# Redesigning a minibinder for a sponge death domain-containing protein

The target is a death domain-containing protein from *Amphimedon queenslandica*.

Target sequence: MADVMIGHAYCNLSINIRDLDDVFEELMSIDYSQWKTLGVLLGLFYHTLGAIDENCRGNVKKCLMECMAAWLQSEDKVREKGGPSWSSLAIALEKIGANDIASNIRTKYCRP

Starting binder: SDEFEELLEEAENLIFKYQEIFYDENSEAYAKNRKRIEKALRKLRAMRRKLERYFEKHEDELDEEEKRKLKEKLQVIEALIARAEEILKAINQ

Here is the predicted structure of the unmutated complex.
């Protein structure tokens, strides 16, 4: 229990737009086509993601970066979905089947 | 083509209608909204089946862009279904 609580405390720390490069680096092996589903799971409205898609003109890598930026800025309902943290990202990644990426994030950022 | 675009629009409208319901953070609201969540789940599951059947029937006729659009809608709807199921499990405990 104590070790789990300590791990959750570290990975529950709020991250922000300054962490965008680190977040994007951790996601470099993701299936970029899943960027919109990831955004929904993190609390972004579908219309926010649609606007990103339109502005990026279908460049899925750019879309992912803009999606992560919106998440890190707590747009829409991101706060209600736990806010921007490594733990919240790992949970969302597991839900889209990106378990290897989520495990790496948990090892790097969520271990005591 | 017209049938495909109408299907995608129907899916998109359903996503717009229901996604905000699942962001309600008030646990008391979840309990009071059980029937709304159950209705949303039924509609989302029906839409998933429509998209899946369309993909199965027309896969060889869809180009890469159309397949991508359809798969994207399926992924989002499956995520919303999983969220609705999660809420209902929490209410039932």
């Amino acid at each position: 229990m104590a070790d789990v609580m300590i791990g959750h405390a570290y990975c529950n720390l709020s991250i922000n737009i300054r962490d965008l490069d680190d977040v994007f680096e951790e996601l470099m092996s993701i299936d970029y086509s899943q960027w919109k589903t990831l955004g929904v799971l993190l609390g972004l409205f579908y219309h926010t993601l649609g606007a990103i898609d339109e502005n990026c003109r279908g460049n899925v890598k750019k879309c992912l970066m803009e999606c992560m930026a919106a998440w890190l800025q707590s747009e829409d309902k991101v706060r209600e979905k736990g806010g921007p943290s490594w733990s919240s990202l790992a949970i969302a990644l597991e839900k889209i089947g990106a378990n290897d990426i989520a495990s790496n994030i948990r090892t790097k950022y969520c271990r005591p | 083509s017209d049938e495909f675009e109408e299907l995608l629009e129907e899916a998109e409208n359903l996503i717009f209608k229901y996604q905000e319901i699942f962001y309600d953070e008030n646990s008391e609201a979840y309990a009071k909204n059980r029937k709304r969540i159950e209705k949303a789940l039924r509609k989302l599951r029906a839409m998933r089946r429509k998209l899946e059947r369309y993909f199965e029937k027309h896969e060889d006729e869809l180009d890469e862009e159309e397949k991508r659009k359809l798969k994207e809608k399926l992924q989002v709807i499956e995520a919303l279904i999983a969220r609705a199921e999660e809420i209902l499990k929490a209410i039932n405990q």

Every structure and outcome here is computed rather than measured, with each effect judged by comparing predicted interfaces.

## The helices facing target Tyr46

Q: On binder helix 1, Phe16 rests against the target's Tyr46 and His47. What does changing Phe16 to His do?

A: The mutant ranks about level with the starting design, which remains the incumbent, the design each mutant is built from until one beats it. His16 touches the same residues, so either ring seems to serve.

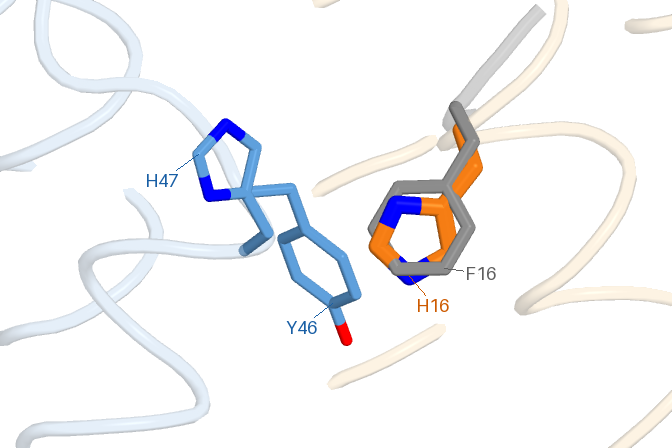
Phe16 to His beside target Tyr46 and His47, with the old side chain gray, the new one orange and target residues blue. Dashes in these pictures mark polar contacts in a single prediction; some don't hold up in repeat predictions, and the text doesn't count them.

Q: Binder Ile15 lies against target Tyr46, while Glu25, in a binder loop, grazes target Glu80. What follows from Ile15 to Met with Glu25 to Lys?

A: Predicted binding is far weaker. No reliable bound arrangement emerges, so contacts cannot show which change is responsible.

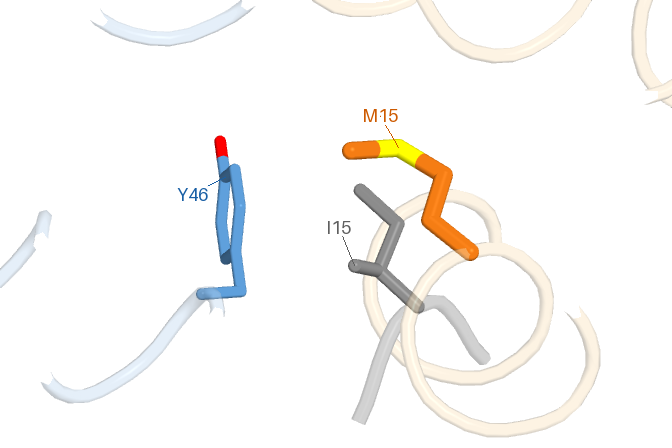
Ile15 to Met beside target Tyr46.

Q: On binder helix 3, Ala79 just reaches target Thr37 and Leu41, and binder Leu80 makes no consistent contact. How do Ala79 to Arg and Leu80 to Tyr fare together?

A: The mutant ranks far lower, and its placement is uncertain. Two larger side chains may crowd the interface or disturb the binder's own packing.

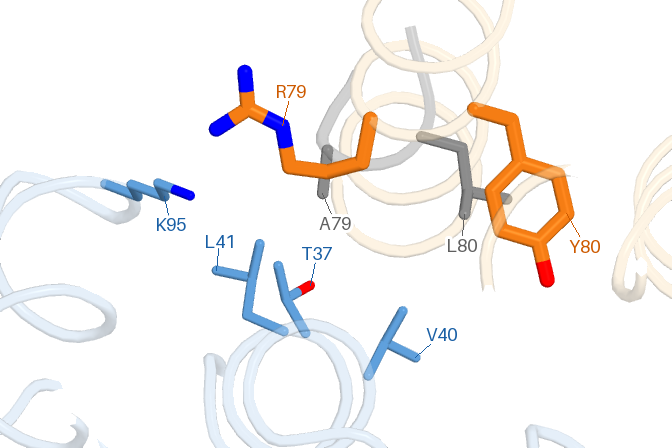
Ala79 to Arg and Leu80 to Tyr, with target Thr37, Val40 and Leu41.

Q: Gln19, on binder helix 1, hydrogen-bonds to the backbone of target Tyr46. What about Gln19 to Asp?

A: It comes out behind in the prediction. Asp19 still bonds to that backbone and touches target Phe45 and Tyr46. Binder Glu12 gains a hydrogen bond to Tyr46 while binder Glu72 loses one, suggesting that the shorter, charged side chain shifts the fit.

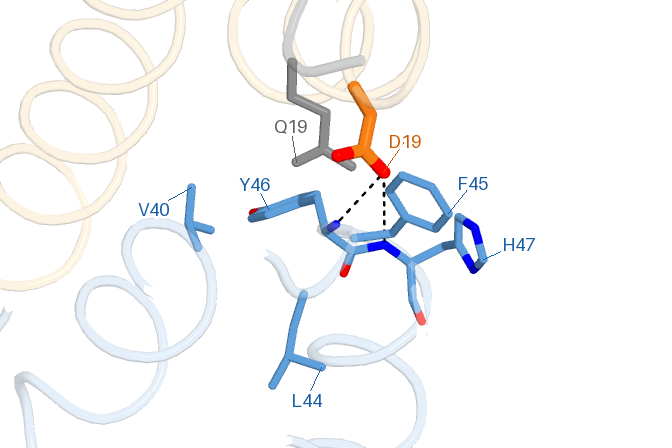
Gln19 to Asp near target Leu44, Phe45 and Tyr46.

Q: Binder Ile15 and Lys73 touch target Tyr46 from helices 1 and 3, the lysine adding a hydrogen bond. What happens with Ile15 to Lys plus Lys73 to His?

A: The mutant is predicted to bind far worse and cannot be docked with confidence. Altering two of the tyrosine's neighbours may spoil its niche, though their effects cannot be separated.

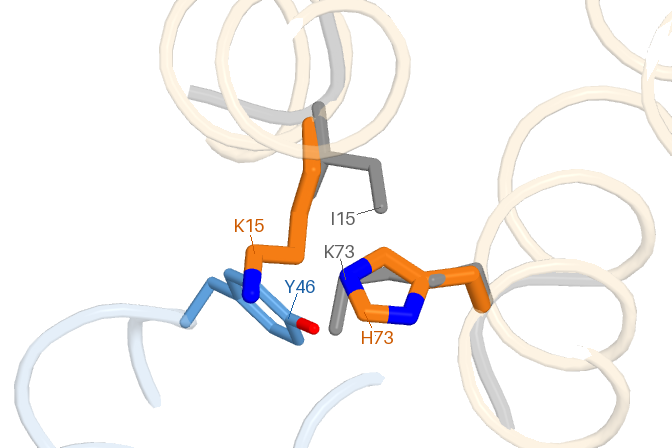
Ile15 to Lys and Lys73 to His around target Tyr46, with the mutant laid onto the earlier design's pose.

## Helix 3 and position 16

Q: Binder Glu72 forms a salt bridge with target Lys36 and a hydrogen bond with Tyr46, but sits near the target's similarly charged Asp53. What does Glu72 to Gln do?

A: It falls far behind in the prediction, with no dependable binding geometry. Glutamine has nearly the same shape but no charge, so attraction to Lys36 probably outweighs any repulsion from Asp53.

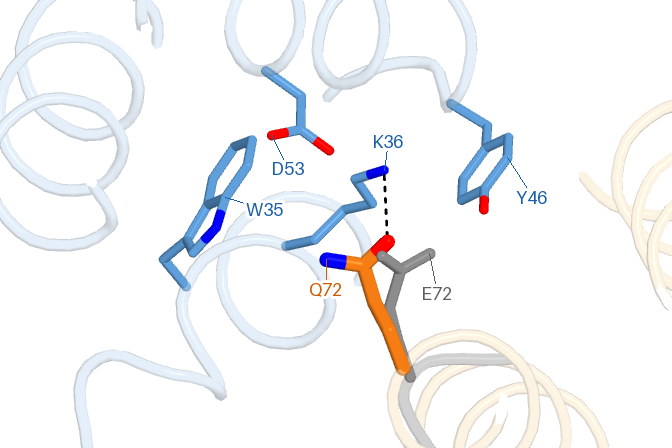
Glu72 to Gln among target Lys36, Tyr46 and Asp53.

Q: Binder Arg83 lies near another positive side chain, target Lys81. How does Arg83 to Lys compare?

A: It ranks lower. The like charges remain close, and binder Gln19 gains a hydrogen bond to the backbone of target Leu44. These contacts do not explain the decline.

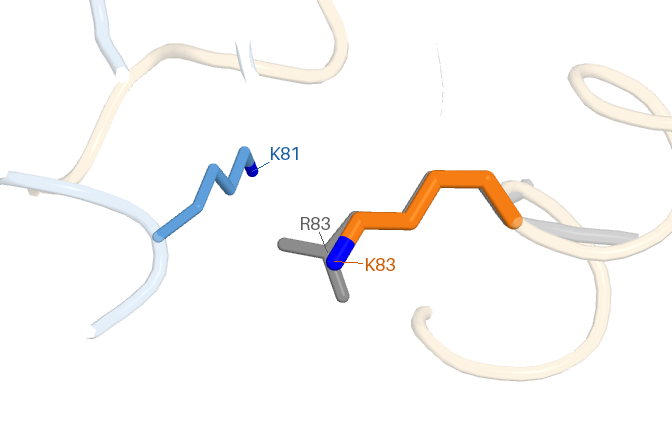
Arg83 to Lys beside target Lys81.

Q: Binder Phe16 leans on target Tyr46 and His47, and binder Ala79 skims target Thr37 and Leu41. What comes of Phe16 to His with Ala79 to Val?

A: Predicted binding is far stronger, and this mutant becomes the incumbent, carrying both changes forward. His16 keeps the old contacts, while Val79 settles against Leu41. Binder Gln19 gains a hydrogen bond to target Leu44's backbone, binder Gln75 gains one to Thr37, and binder Val76 meets target Val40, although binder Tyr23 leaves target Lys81. Since His16 alone made little difference, valine probably supplies the gain by filling a small hydrophobic gap.

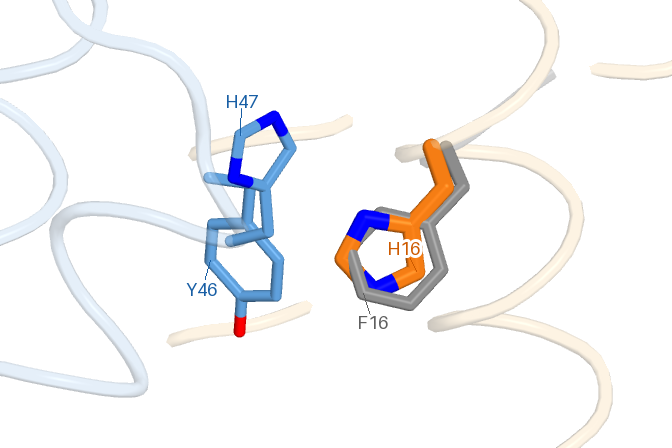
Phe16 to His beside target Tyr46 and His47.

## Helix 1, its loop and the patch around target Val40

Q: Glu12, on binder helix 1, touches target Tyr46. What is the effect of Glu12 to Gln?

A: The mutant is expected to be a weaker binder. Gln12 still touches Tyr46, and binder Gln19 now lies against it too. The negative charge may help, but the contacts do not reveal how.

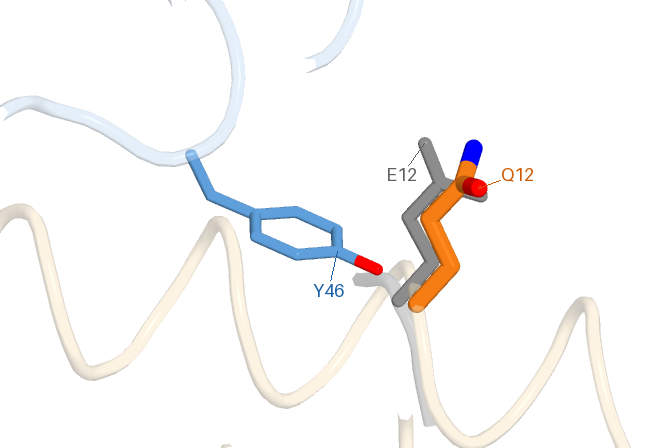
Glu12 to Gln beside target Tyr46.

Q: In the incumbent's loop, Glu25 rests against target Glu80. What does reversing its charge, Glu25 to Arg, do?

A: The mutant ranks lower. Arg25 contacts target Glu80 and Lys81, so repulsion from the lysine may offset any attraction to the glutamate.

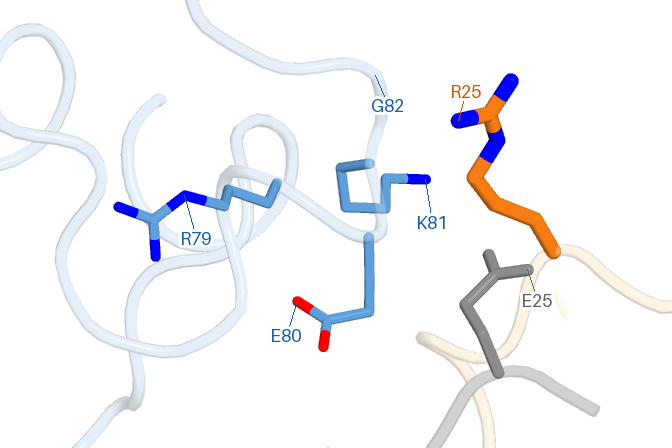
Glu25 to Arg near target Glu80 and Lys81, with the old binder laid onto the new pose.

Q: Binder Glu12 touches target Tyr46. Binder Tyr23 hydrogen-bonds to the backbone of target Val40 and covers the target's Gly43, Phe45 and Lys77. How does Glu12 to Tyr with Tyr23 to Asp fare?

A: It is predicted to bind worse. Tyr12 stays on Tyr46, and Asp23 trades the ring's contacts for a salt bridge with Lys77. Binder His16 loses both its target contacts, and binder Gln75 its hydrogen bond. The ion pair may not repay the lost packing, though either change could contribute.

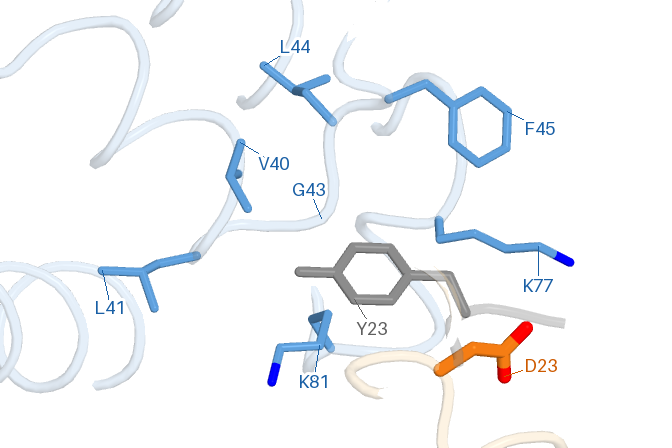
Tyr23 to Asp near target Val40, Gly43, Phe45 and Lys77.

Q: Binder Gln19 bonds to the target backbone at Leu44 and Tyr46 and touches Phe45 between them. Binder Val76 sits against target Val40 and Tyr46. What about Gln19 to Leu with Val76 to Tyr?

A: The pair comes out far behind in the prediction, which finds no trustworthy complex. Leucine cannot make glutamine's hydrogen bonds, and tyrosine may be too bulky for valine's space. Either could suffice.

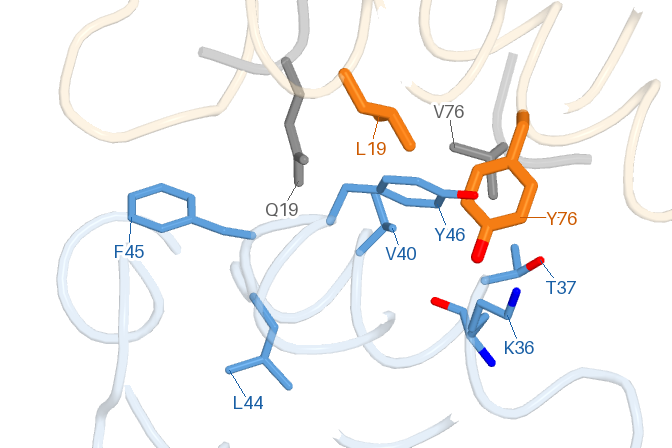
Val76 to Tyr and Gln19 to Leu, with target Val40, Leu44, Phe45 and Tyr46.

Q: Binder His16 contacts target Tyr46 and His47. How does His16 to Tyr compare?

A: Predicted binding is essentially unchanged, and the incumbent keeps His16. Tyr16 makes the same contacts, though binder Tyr23 slips off target Phe45. Position 16 appears tolerant of different aromatic rings.

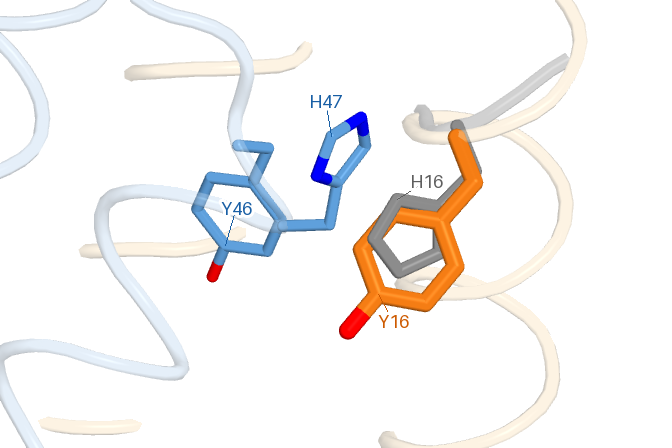
His16 to Tyr beside target Tyr46 and His47.

Q: Binder Ile15 presses on target Tyr46, and binder Glu20 brushes target Phe45. What results from Ile15 to Met with Glu20 to Tyr?

A: The mutant ranks far lower. Met15 still touches Tyr46, while Tyr20 finds no lasting partner. Binder Phe22 reaches target Leu41 and Lys81, but target Val40 loses its hydrogen bond from binder Tyr23 and its packing with binder Val76. The binder seems to sit differently, and neither change can be blamed alone.

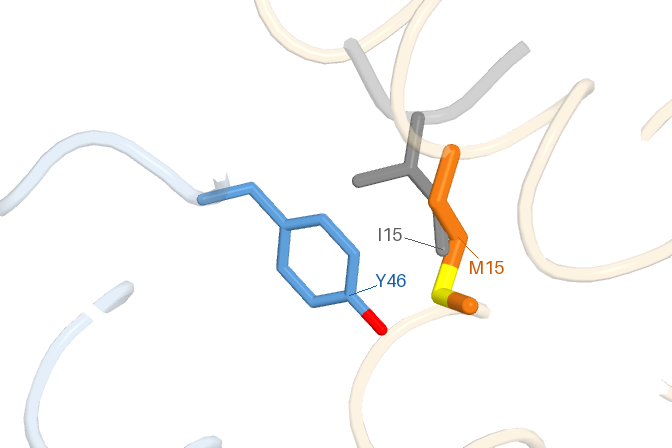
Ile15 to Met beside target Tyr46.

Q: Val76, on binder helix 3, nestles against target Val40 and Tyr46. What does Val76 to Thr do?

A: This is expected to be a far weaker binder. Thr76 hydrogen-bonds to target Thr37 but gives up both packing contacts, and binder Lys73 ends up near the positive target Lys36. Threonine swaps a methyl for a hydroxyl at similar size, so the site probably needs a nonpolar surface.

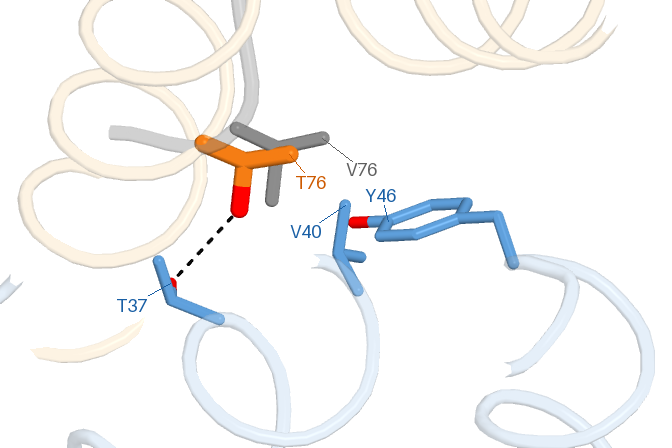
Val76 to Thr among target Thr37, Val40 and Tyr46.

## Binder positions 19 to 23

Q: Phe22, on binder helix 1, has no persistent contact with the target. What happens with Phe22 to Leu?

A: The mutant comes out ahead in the prediction and becomes the incumbent, adding Leu22 to His16 and Val79. Leu22 makes no persistent contact either, but binder Val79 now reaches target Val40, while binder Tyr23 leaves target Phe45. The effect is presumably indirect, with the smaller side chain perhaps letting the helices settle differently.

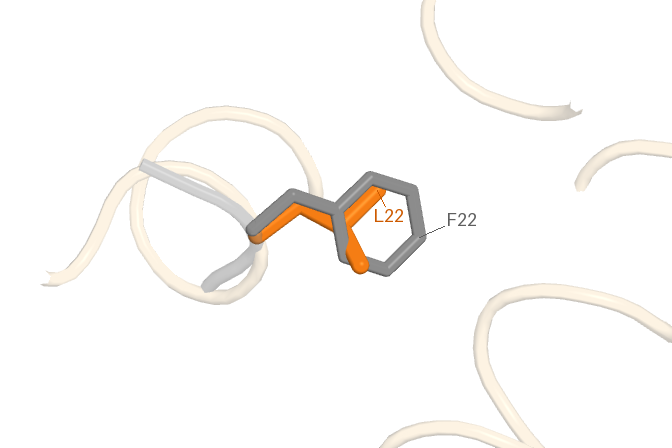
Phe22 to Leu, with no target residue close enough to be drawn.

Q: Binder Gln19 still bonds to the backbone of target Leu44 and Tyr46 and touches target Phe45. How does Gln19 to Met fare?

A: Predicted binding is far weaker, and the binder's position is unresolved. Methionine has similar reach but lacks the amide, which suggests that the hydrogen bonds matter more here than filling space.

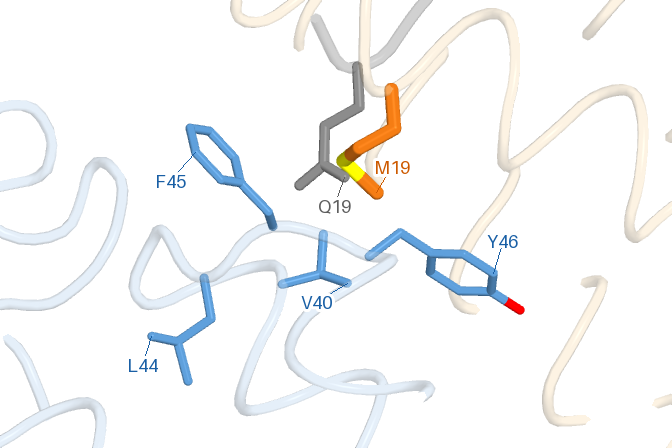
Gln19 to Met near target Leu44, Phe45 and Tyr46.

Q: Binder Tyr23 bonds to the backbone of target Val40 and lies over target Gly43 and Lys77. What follows from Tyr23 to Ala?

A: The mutant ranks far lower. Ala23 only grazes Lys77, and binder Val79 loses Val40. A new salt bridge between binder Glu25 and target Lys81 apparently cannot replace the ring and its hydroxyl.

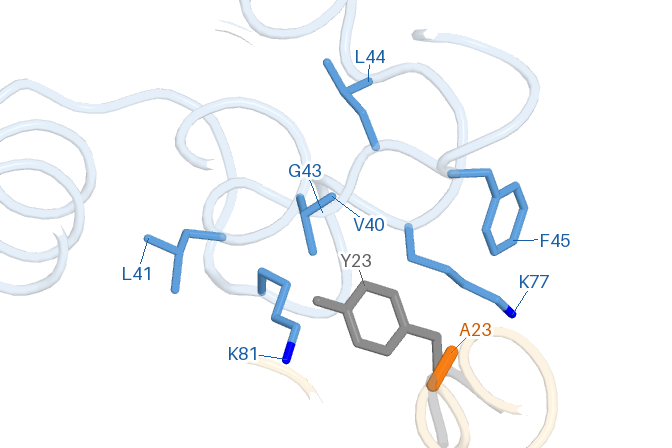
Tyr23 to Ala near target Val40, Gly43 and Lys77.

Q: Binder Gln19 and Tyr23 both hydrogen-bond to the target backbone, the former at Leu44 and Tyr46, the latter at Val40. What does Gln19 to Asp with Tyr23 to Ala do?

A: The mutant is predicted to bind far worse. Asp19 holds Tyr46 but not Leu44, and Ala23 merely brushes target Phe45 and Lys77. Binder Glu20 and Arg83 gain hydrogen bonds to target His47 and the Val40 backbone, respectively, while binder Glu72 loses its bond to Tyr46. Each change also ranks lower alone, so both probably contribute.

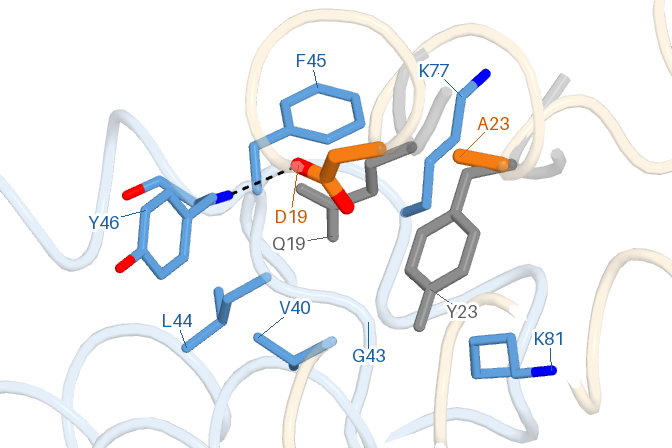
Tyr23 to Ala and Gln19 to Asp, with target Val40, Leu44, Tyr46 and Lys77.

## The whole interface

The best design overall carries Phe16 to His, Phe22 to Leu and Ala79 to Val. It is predicted to bind far better than the starting design, with a confidently modelled interface.

Final binder: SDEFEELLEEAENLIHKYQEILYDENSEAYAKNRKRIEKALRKLRAMRRKLERYFEKHEDELDEEEKRKLKEKLQVIEVLIARAEEILKAINQ

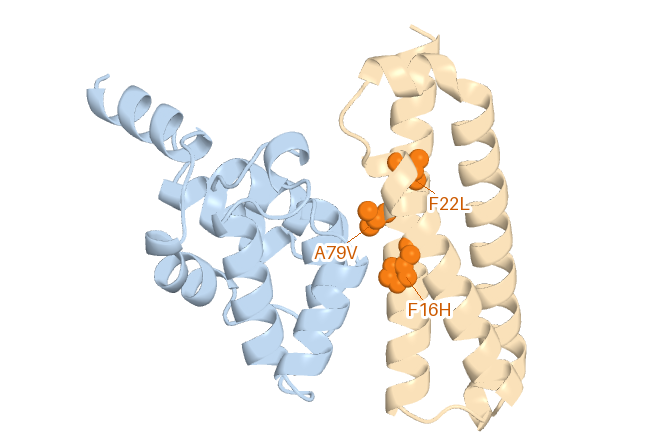
The final complex, with the target pale blue, the binder pale orange and side chains that differ from the start as orange spheres.

The predictions favor a binder that surrounds target Tyr46, using Glu12, Ile15 and a ring at position 16 from helix 1, and Glu72, Lys73 and Val76 from helix 3. Phe, His and Tyr all serve at 16. Every mutant replacing Ile15 ranks far lower, although each also carries a second change.

The favored polar groups on the binder are Gln19's amide and Tyr23's hydroxyl-bearing ring, both reaching the target backbone, and a negative charge at 72 facing target Lys36. Against target Val40 and Leu41, the predictions prefer compact hydrophobic side chains, with valine at binder positions 76 and 79. Leucine is preferred to phenylalanine at 22, despite making no steady contact.

In the binder, the predictions argue against shortening Gln19 or making it nonpolar, removing the ring at 23, neutralizing Glu12 or Glu72, and placing threonine at 76, arginine at 25 or lysine at 83. Bulky side chains at 76 and 79 are also suspect, though only paired changes support that caution.